The target is a GAF domain-containing protein from the FCB group.

Target sequence: MNQKQKKSRFERLYVQLAELLEKSPDSQSAMASISAVLFHKISDWSWVGFYRLVGDLLYIGPYQGPVACQVLPAGSGVCQLAVTELKSIIVPNVHAFPGHIPCDSRTNSELVVPVIKDGTVLSVIDLDSRQFNTFDEIDAEFIEKIAAFPILRD

Starting binder sequence: MVKILYAFPEKAKNEEEFKKAKKELLEEAEKEIKKLLKKGYEVTMSAKYFKNKDDGSMRFEINIDVKKKN

All structures and binding outcomes described here come from computational prediction, not from experiment.

The first candidate, I4A/L5F/P9V, is predicted to bind worse than the starting design, which remains the baseline. In the binder's first strand, Ile4 rests on target Ile90, while Leu5 meets Ile89 and Phe97 and pairs its backbone with Ile90; Pro9 only grazes Ala96. The variant cannot be placed reliably, perhaps because alanine removes nonpolar surface and phenylalanine adds bulk. (Residues numbered above 70 always belong to the target.)

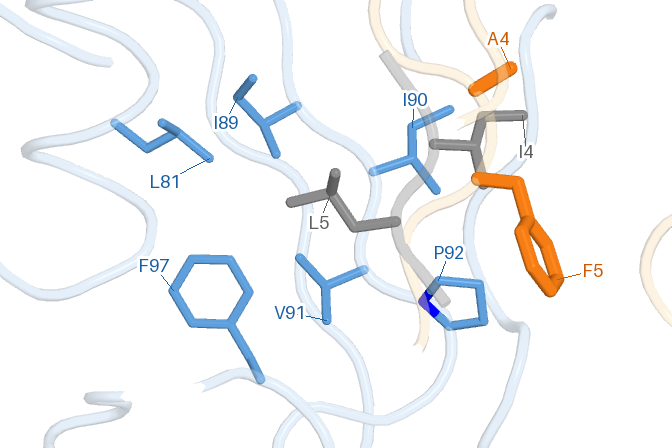
L5F and I4A laid onto the earlier pose near Ile89, Ile90 and Phe97, with old side chains gray, new ones orange and target residues blue. The close-ups each come from a single predicted structure, whose polar contacts are dashed; a bond that most other predictions lack is treated as absent in the text.

With F8M/L36R/Y41Q, predicted affinity is lower. Binder Leu36, in the helix, and Tyr41, in the second strand, both lean on target Glu137, and the tyrosine hydrogen-bonds to Glu141. Phe8 makes little contact. Arginine might seem suited to these acids, but no dependable complex emerges to show what it does.

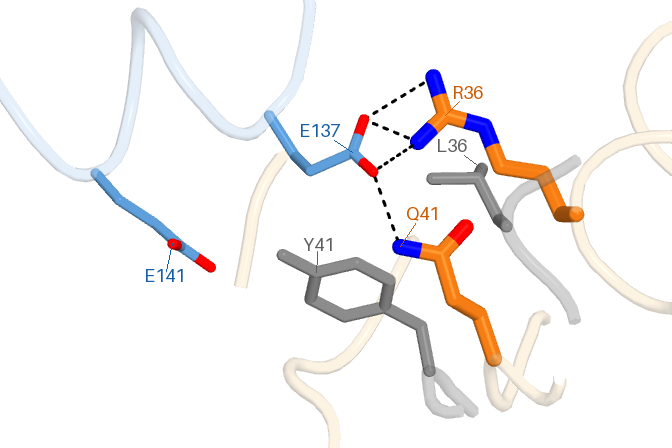
Y41Q and L36R beside target Glu137 and Glu141.

K3P/A7V/P9L is predicted to bind far better and becomes the baseline. In the binder's opening loop, Pro3 gives up lysine's salt bridge to Glu85, rests against Lys87 and keeps a backbone bond to Ser88. Val7 pairs with the Ile90 backbone and touches Phe97, Leu9 covers Ala96, Phe97 and Pro98, and Val2 now reaches Lys87, Pro114 and Glu144.

The pattern suggests that the first strand has slid two residues along the target's strand. Replacing Pro9 frees a backbone NH and valine favors strands, so both may help, though no swap is tested alone.

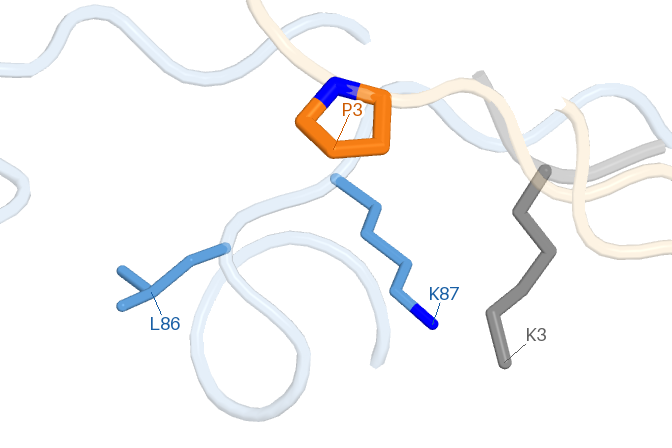
K3P near target Leu86 and Lys87, with the old binder laid onto the new pose.

The predicted effect of M1S/V2L/K35R is positive, and all three swaps are carried forward. Binder Leu2 reaches Ile116 as well as Pro114 and Glu144, plausibly filling a nonpolar patch better than valine. In the helix, Arg35 forms a salt bridge with Glu137, where lysine had no lasting contact. Ser1, like methionine, only brushes Glu144.

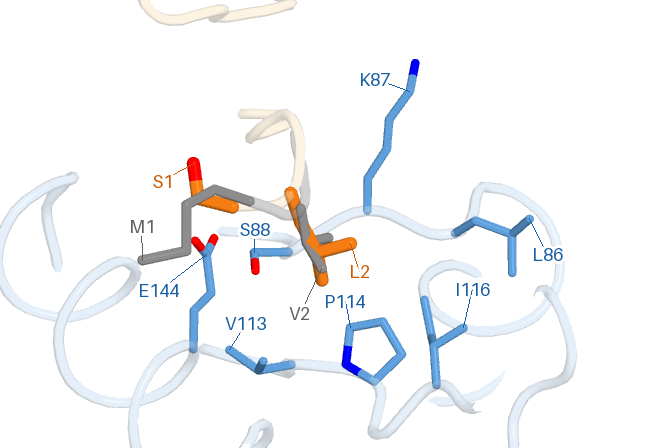
V2L and M1S near target Pro114, Ile116 and Glu144.

L2F/L9Y/E10K is inferior to this baseline by the score. Binder Phe2 keeps Ile116 and Glu144 but loses Pro114, so a flat ring may fit less well than branched leucine. Tyr9 spans target Ala96 to Pro98, and position 10 stays peripheral.

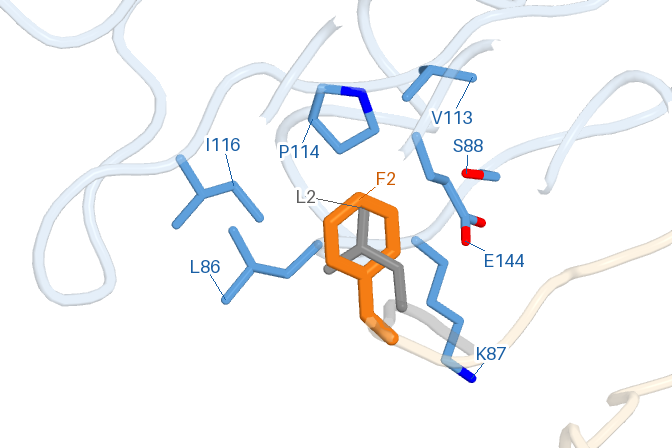
L2F beside target Pro114, Ile116 and Glu144.

Predicted affinity is much lower for I4V/Y6I/E32P. The shorter Val4 keeps Ile90 but loses Glu137 and Ala140. Ile6 also keeps Ile90, without tyrosine's hydrogen bonds to Glu137. Pro32 removes a like charge near Glu137 but may distort the binder's helix, and the contacts of Tyr41 with Glu137 and Lys68 with Glu141 also disappear.

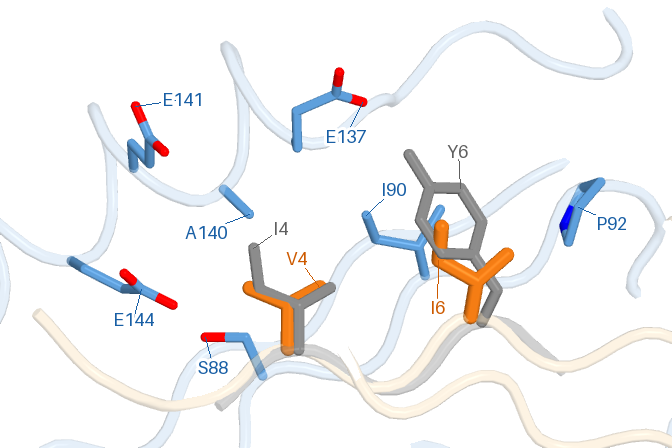
I4V and Y6I near target Ile90, Glu137 and Ala140.

The calculation strongly disfavors P3R/R35P/L36F and yields no trustworthy arrangement. Arg3 would put a positive charge where proline meets target Lys87. Pro35 cannot make arginine's salt bridge to Glu137 and may disrupt the helix, next to a bulkier residue 36.

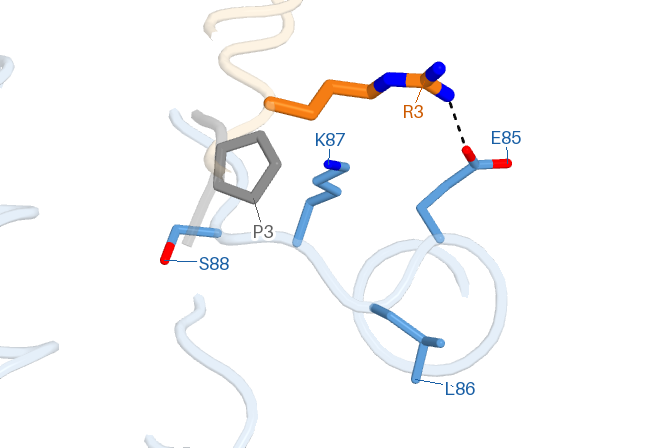
P3R near target Glu85 and Lys87.

L2T/I4Y/K39Q is predicted to bind far worse, and its placement is uncertain. Threonine offers less nonpolar surface to Pro114 and Ile116, and tyrosine may crowd the site between Ile90 and Ala140. In the baseline, Lys39 of the binder's helix forms a salt bridge with Glu137 and a hydrogen bond with the target's Gln3; glutamine lacks its charge.

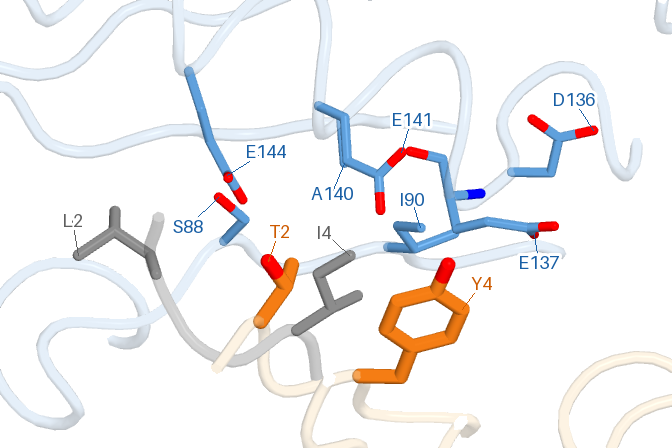
I4Y and L2T laid onto the earlier pose near target Ile90, Ala140 and Glu144.

For L9T/M45L/R59T, the predicted effect is strongly negative, again without a reliable complex. Threonine is smaller and more polar than the leucine lying on Ala96 and Phe97. Arg59, in the binder's third strand, had touched Pro98, while Met45, in the second, had no steady target contact.

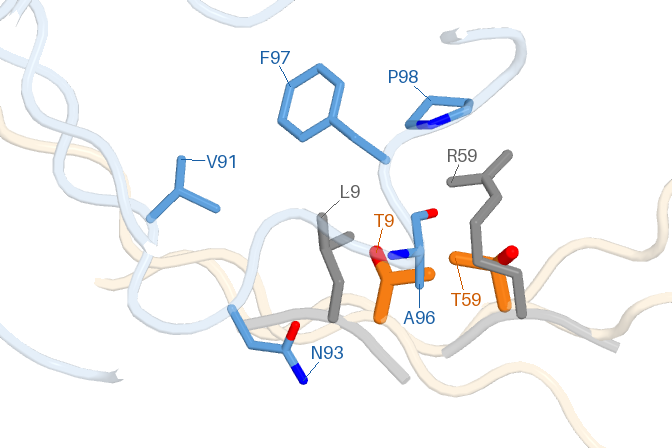
L9T and R59T laid onto the earlier pose near target Ala96, Phe97 and Pro98.

L5I/V7E/E10F is far inferior by the score. The backbone pairing survives, Ile5 adds contacts with Glu85 and Lys87, and Phe10 hardly engages the target. Glu7 sits against Leu81 and Phe97, where sheltering a charge is probably costly. Binder Lys68 also loses its salt bridge to Glu141.

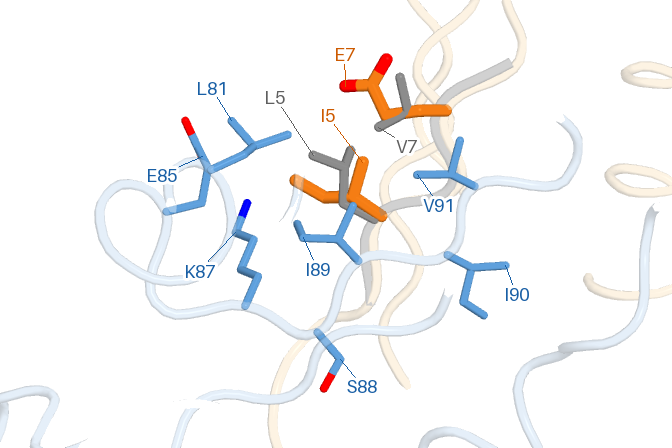
L5I and V7E near target Leu81, Ile89 and Ile90.

Predicted affinity falls steeply with L2F/F8V/K39Q, and no convincing binding mode is found. Two of these swaps have already appeared in weaker candidates. The third shrinks the first-strand ring that lies on target Pro92, probably sacrificing a good aromatic partner for proline.

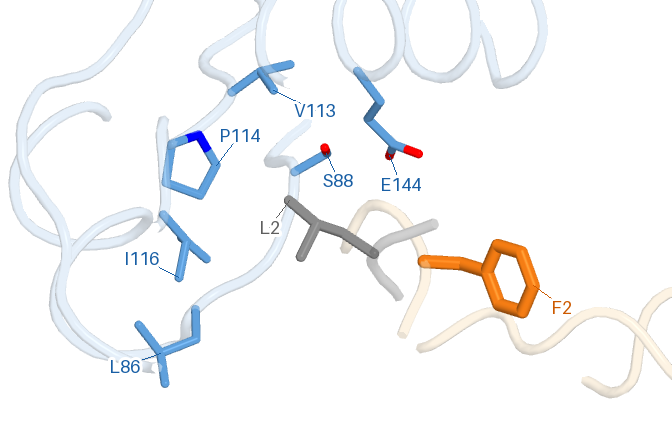
L2F laid onto the earlier pose near target Pro114, Ile116 and Glu144.

L9T/K39S/R59T is heavily disfavored by the calculation. Binder Thr9 keeps leucine's partners, adds Pro98 and hydrogen-bonds to the Phe97 backbone, while Thr59 leaves Pro98. Ser39 loses both Glu137 and the target's Gln3, a plausible cost of shortening and neutralizing lysine.

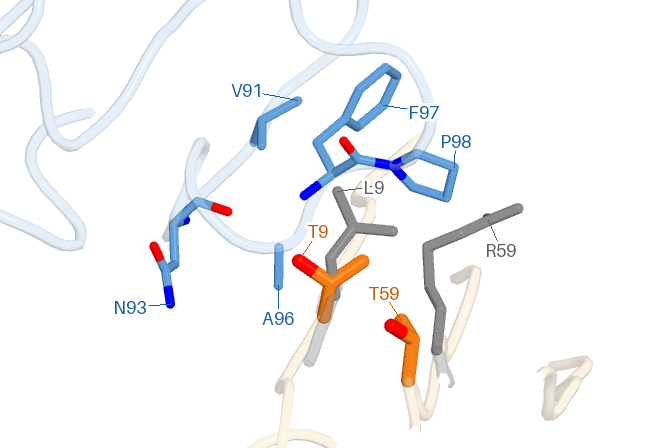
L9T and R59T beside target Ala96, Phe97 and Pro98.

S1M/K11L/Y41L is predicted to bind worse. Binder Met1 gains contact with Glu141, but Leu11, in the first strand, draws back from Ala96. Leu41 only skims Glu137 and has no hydroxyl to offer Glu141, which suggests that tyrosine's reach and polar tip both matter.

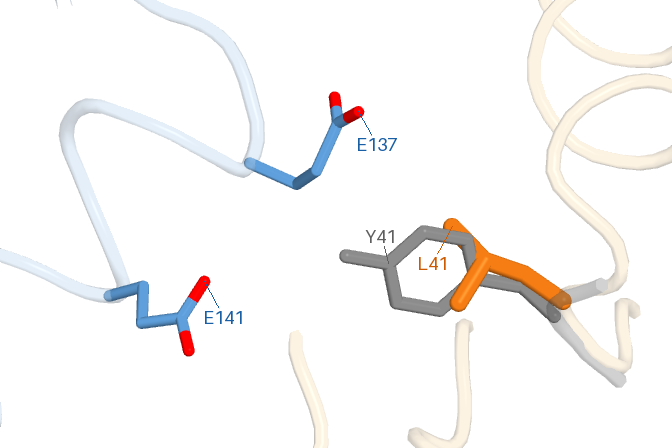
Y41L beside target Glu137 and Glu141.

The predicted effect of E10W/L36Y/K68P is large and negative. Binder Tyr36 hydrogen-bonds to Glu137, but Tyr6 loses its bond to that side chain, so one donor may simply displace another. Pro68 forfeits the salt bridge to Glu141 and may disturb the third strand. Trp10 scarcely reaches the target.

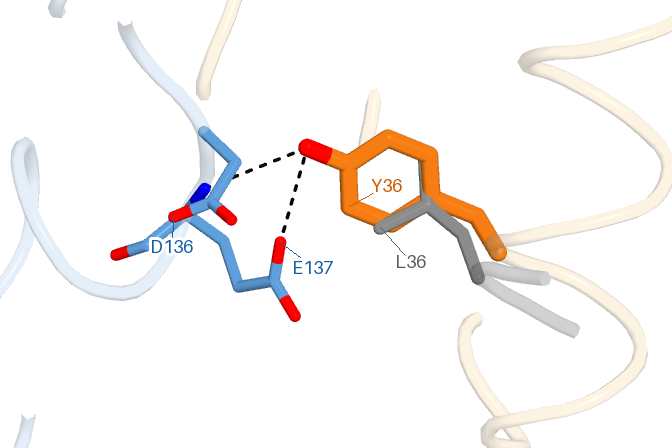
L36Y near target Asp136 and Glu137.

With L5Q/F8Q/L36T, predicted affinity is far lower and the complex is poorly defined. Each swap makes a nonpolar binder residue polar: Leu5 on Ile89, Phe8 on Pro92 and Leu36 against Glu137. Loss of hydrophobic contact is a likely explanation.

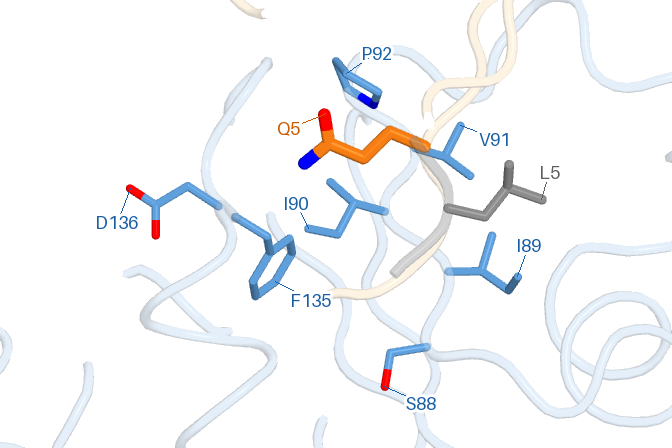
L5Q laid onto the earlier pose near target Ser88, Ile89 and Ile90.

Y6L/K11Y/D65P is inferior by the score. Binder Leu6 touches Ile90 and Pro92 but makes no hydrogen bonds to Glu137, and Tyr11 has little hold on Ala96. Pro65 removes aspartate's salt bridge to Lys87 and may also weaken the binder's third strand.

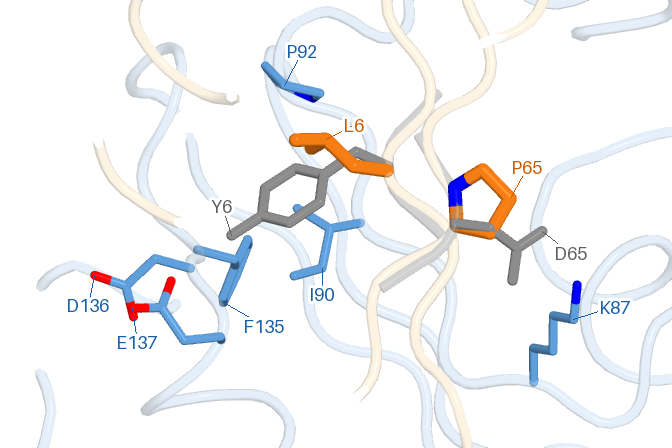
Y6L and D65P near target Lys87, Ile90, Pro92 and Glu137.

L5F/L9F/K39L is predicted to bind much worse. Both new rings keep the old partners and add to them, Phe5 reaching Lys87 and Phe9 reaching Pro98. Leu39, however, loses the bonds to Glu137 and the target's Gln3. Every candidate that replaces Lys39 fares far worse, though always with other swaps present.

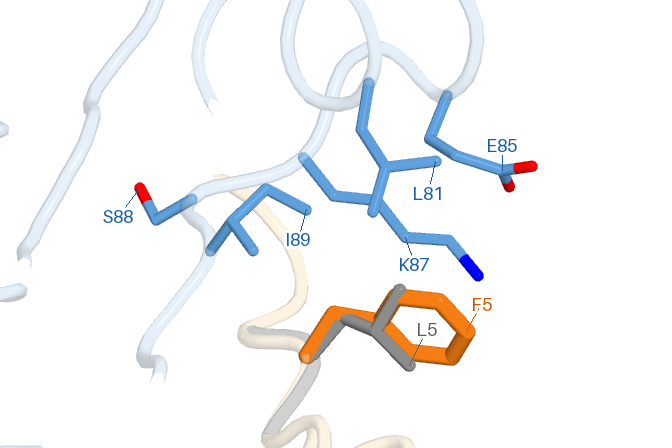
L5F near target Lys87 and Ile89.

Y6F/A47E/R59I is favored by the calculation and becomes the baseline. Binder Phe6 lies against Ile90 and Asp136, so tyrosine's hydrogen bonds to Glu137 appear dispensable. Since isoleucine and leucine here belonged to weaker candidates, the ring may be what counts. Ile59 leaves Pro98, which Phe50 of the second strand now contacts, and Glu47 has no steady target partner. The gain cannot be assigned to one swap.

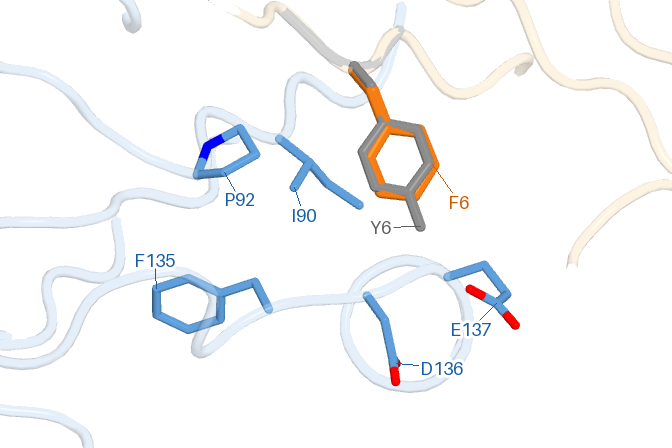
Y6F near target Ile90, Asp136 and Glu137.

K31A/I62V/D65N leaves predicted affinity essentially unchanged and is not adopted. Binder positions 31, in the helix, and 62, in the third strand, make no lasting target contact before or after. Asn65 replaces the salt bridge to Lys87 with a hydrogen bond, suggesting that a neutral polar partner suffices.

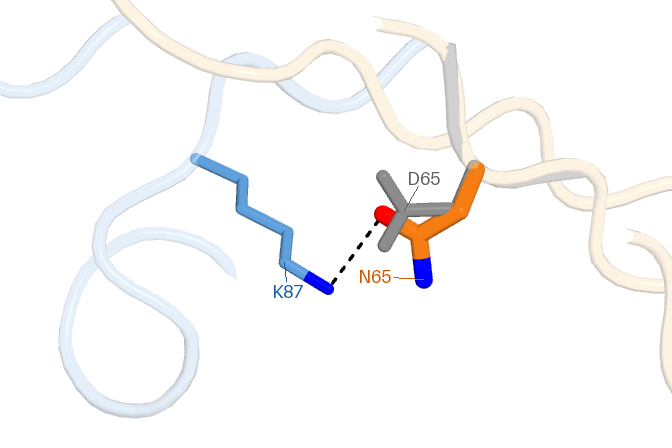
D65N beside target Lys87.

The best design combines K3P/A7V/P9L, M1S/V2L/K35R and Y6F/A47E/R59I. It is predicted to bind far better than the start, with a confidently modelled interface.

Final binder sequence: SLPILFVFLEKAKNEEEFKKAKKELLEEAEKEIKRLLKKGYEVTMSEKYFKNKDDGSMIFEINIDVKKKN

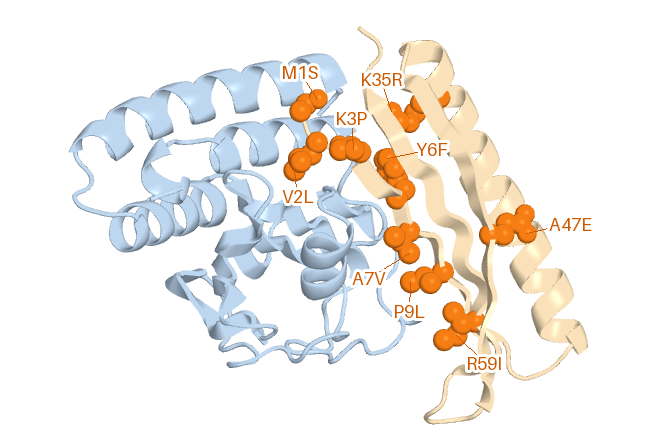
The final complex, with the target pale blue, the binder pale orange and side chains that differ from the start as orange spheres.

For this target, the predictions favor a binder strand that pairs its backbone with Ser88 and Ile90 and carries nonpolar side chains on both faces. On the binder, that means Leu2 toward Pro114 and Ile116, Pro3 against Lys87, Ile4 between Ile90 and Ala140, and Leu5 on Ile89. Val7 and Leu9 serve the surface around Phe97, while aromatic rings at 6 and 8 meet Ile90 and Pro92.

Around the target's Glu137 and Glu141, the predictions favor positive charges at binder positions 35 and 39, leucine at 36, and tyrosine at 41. Position 65 appears to accept either aspartate or asparagine opposite Lys87.

Because swaps always come in groups, these preferences are inferences. With that caution, the calculations argue against polar or charged replacements in the strand's nonpolar positions, larger rings in place of its leucines and isoleucine, removal of Lys39, and new prolines in the helix or third strand.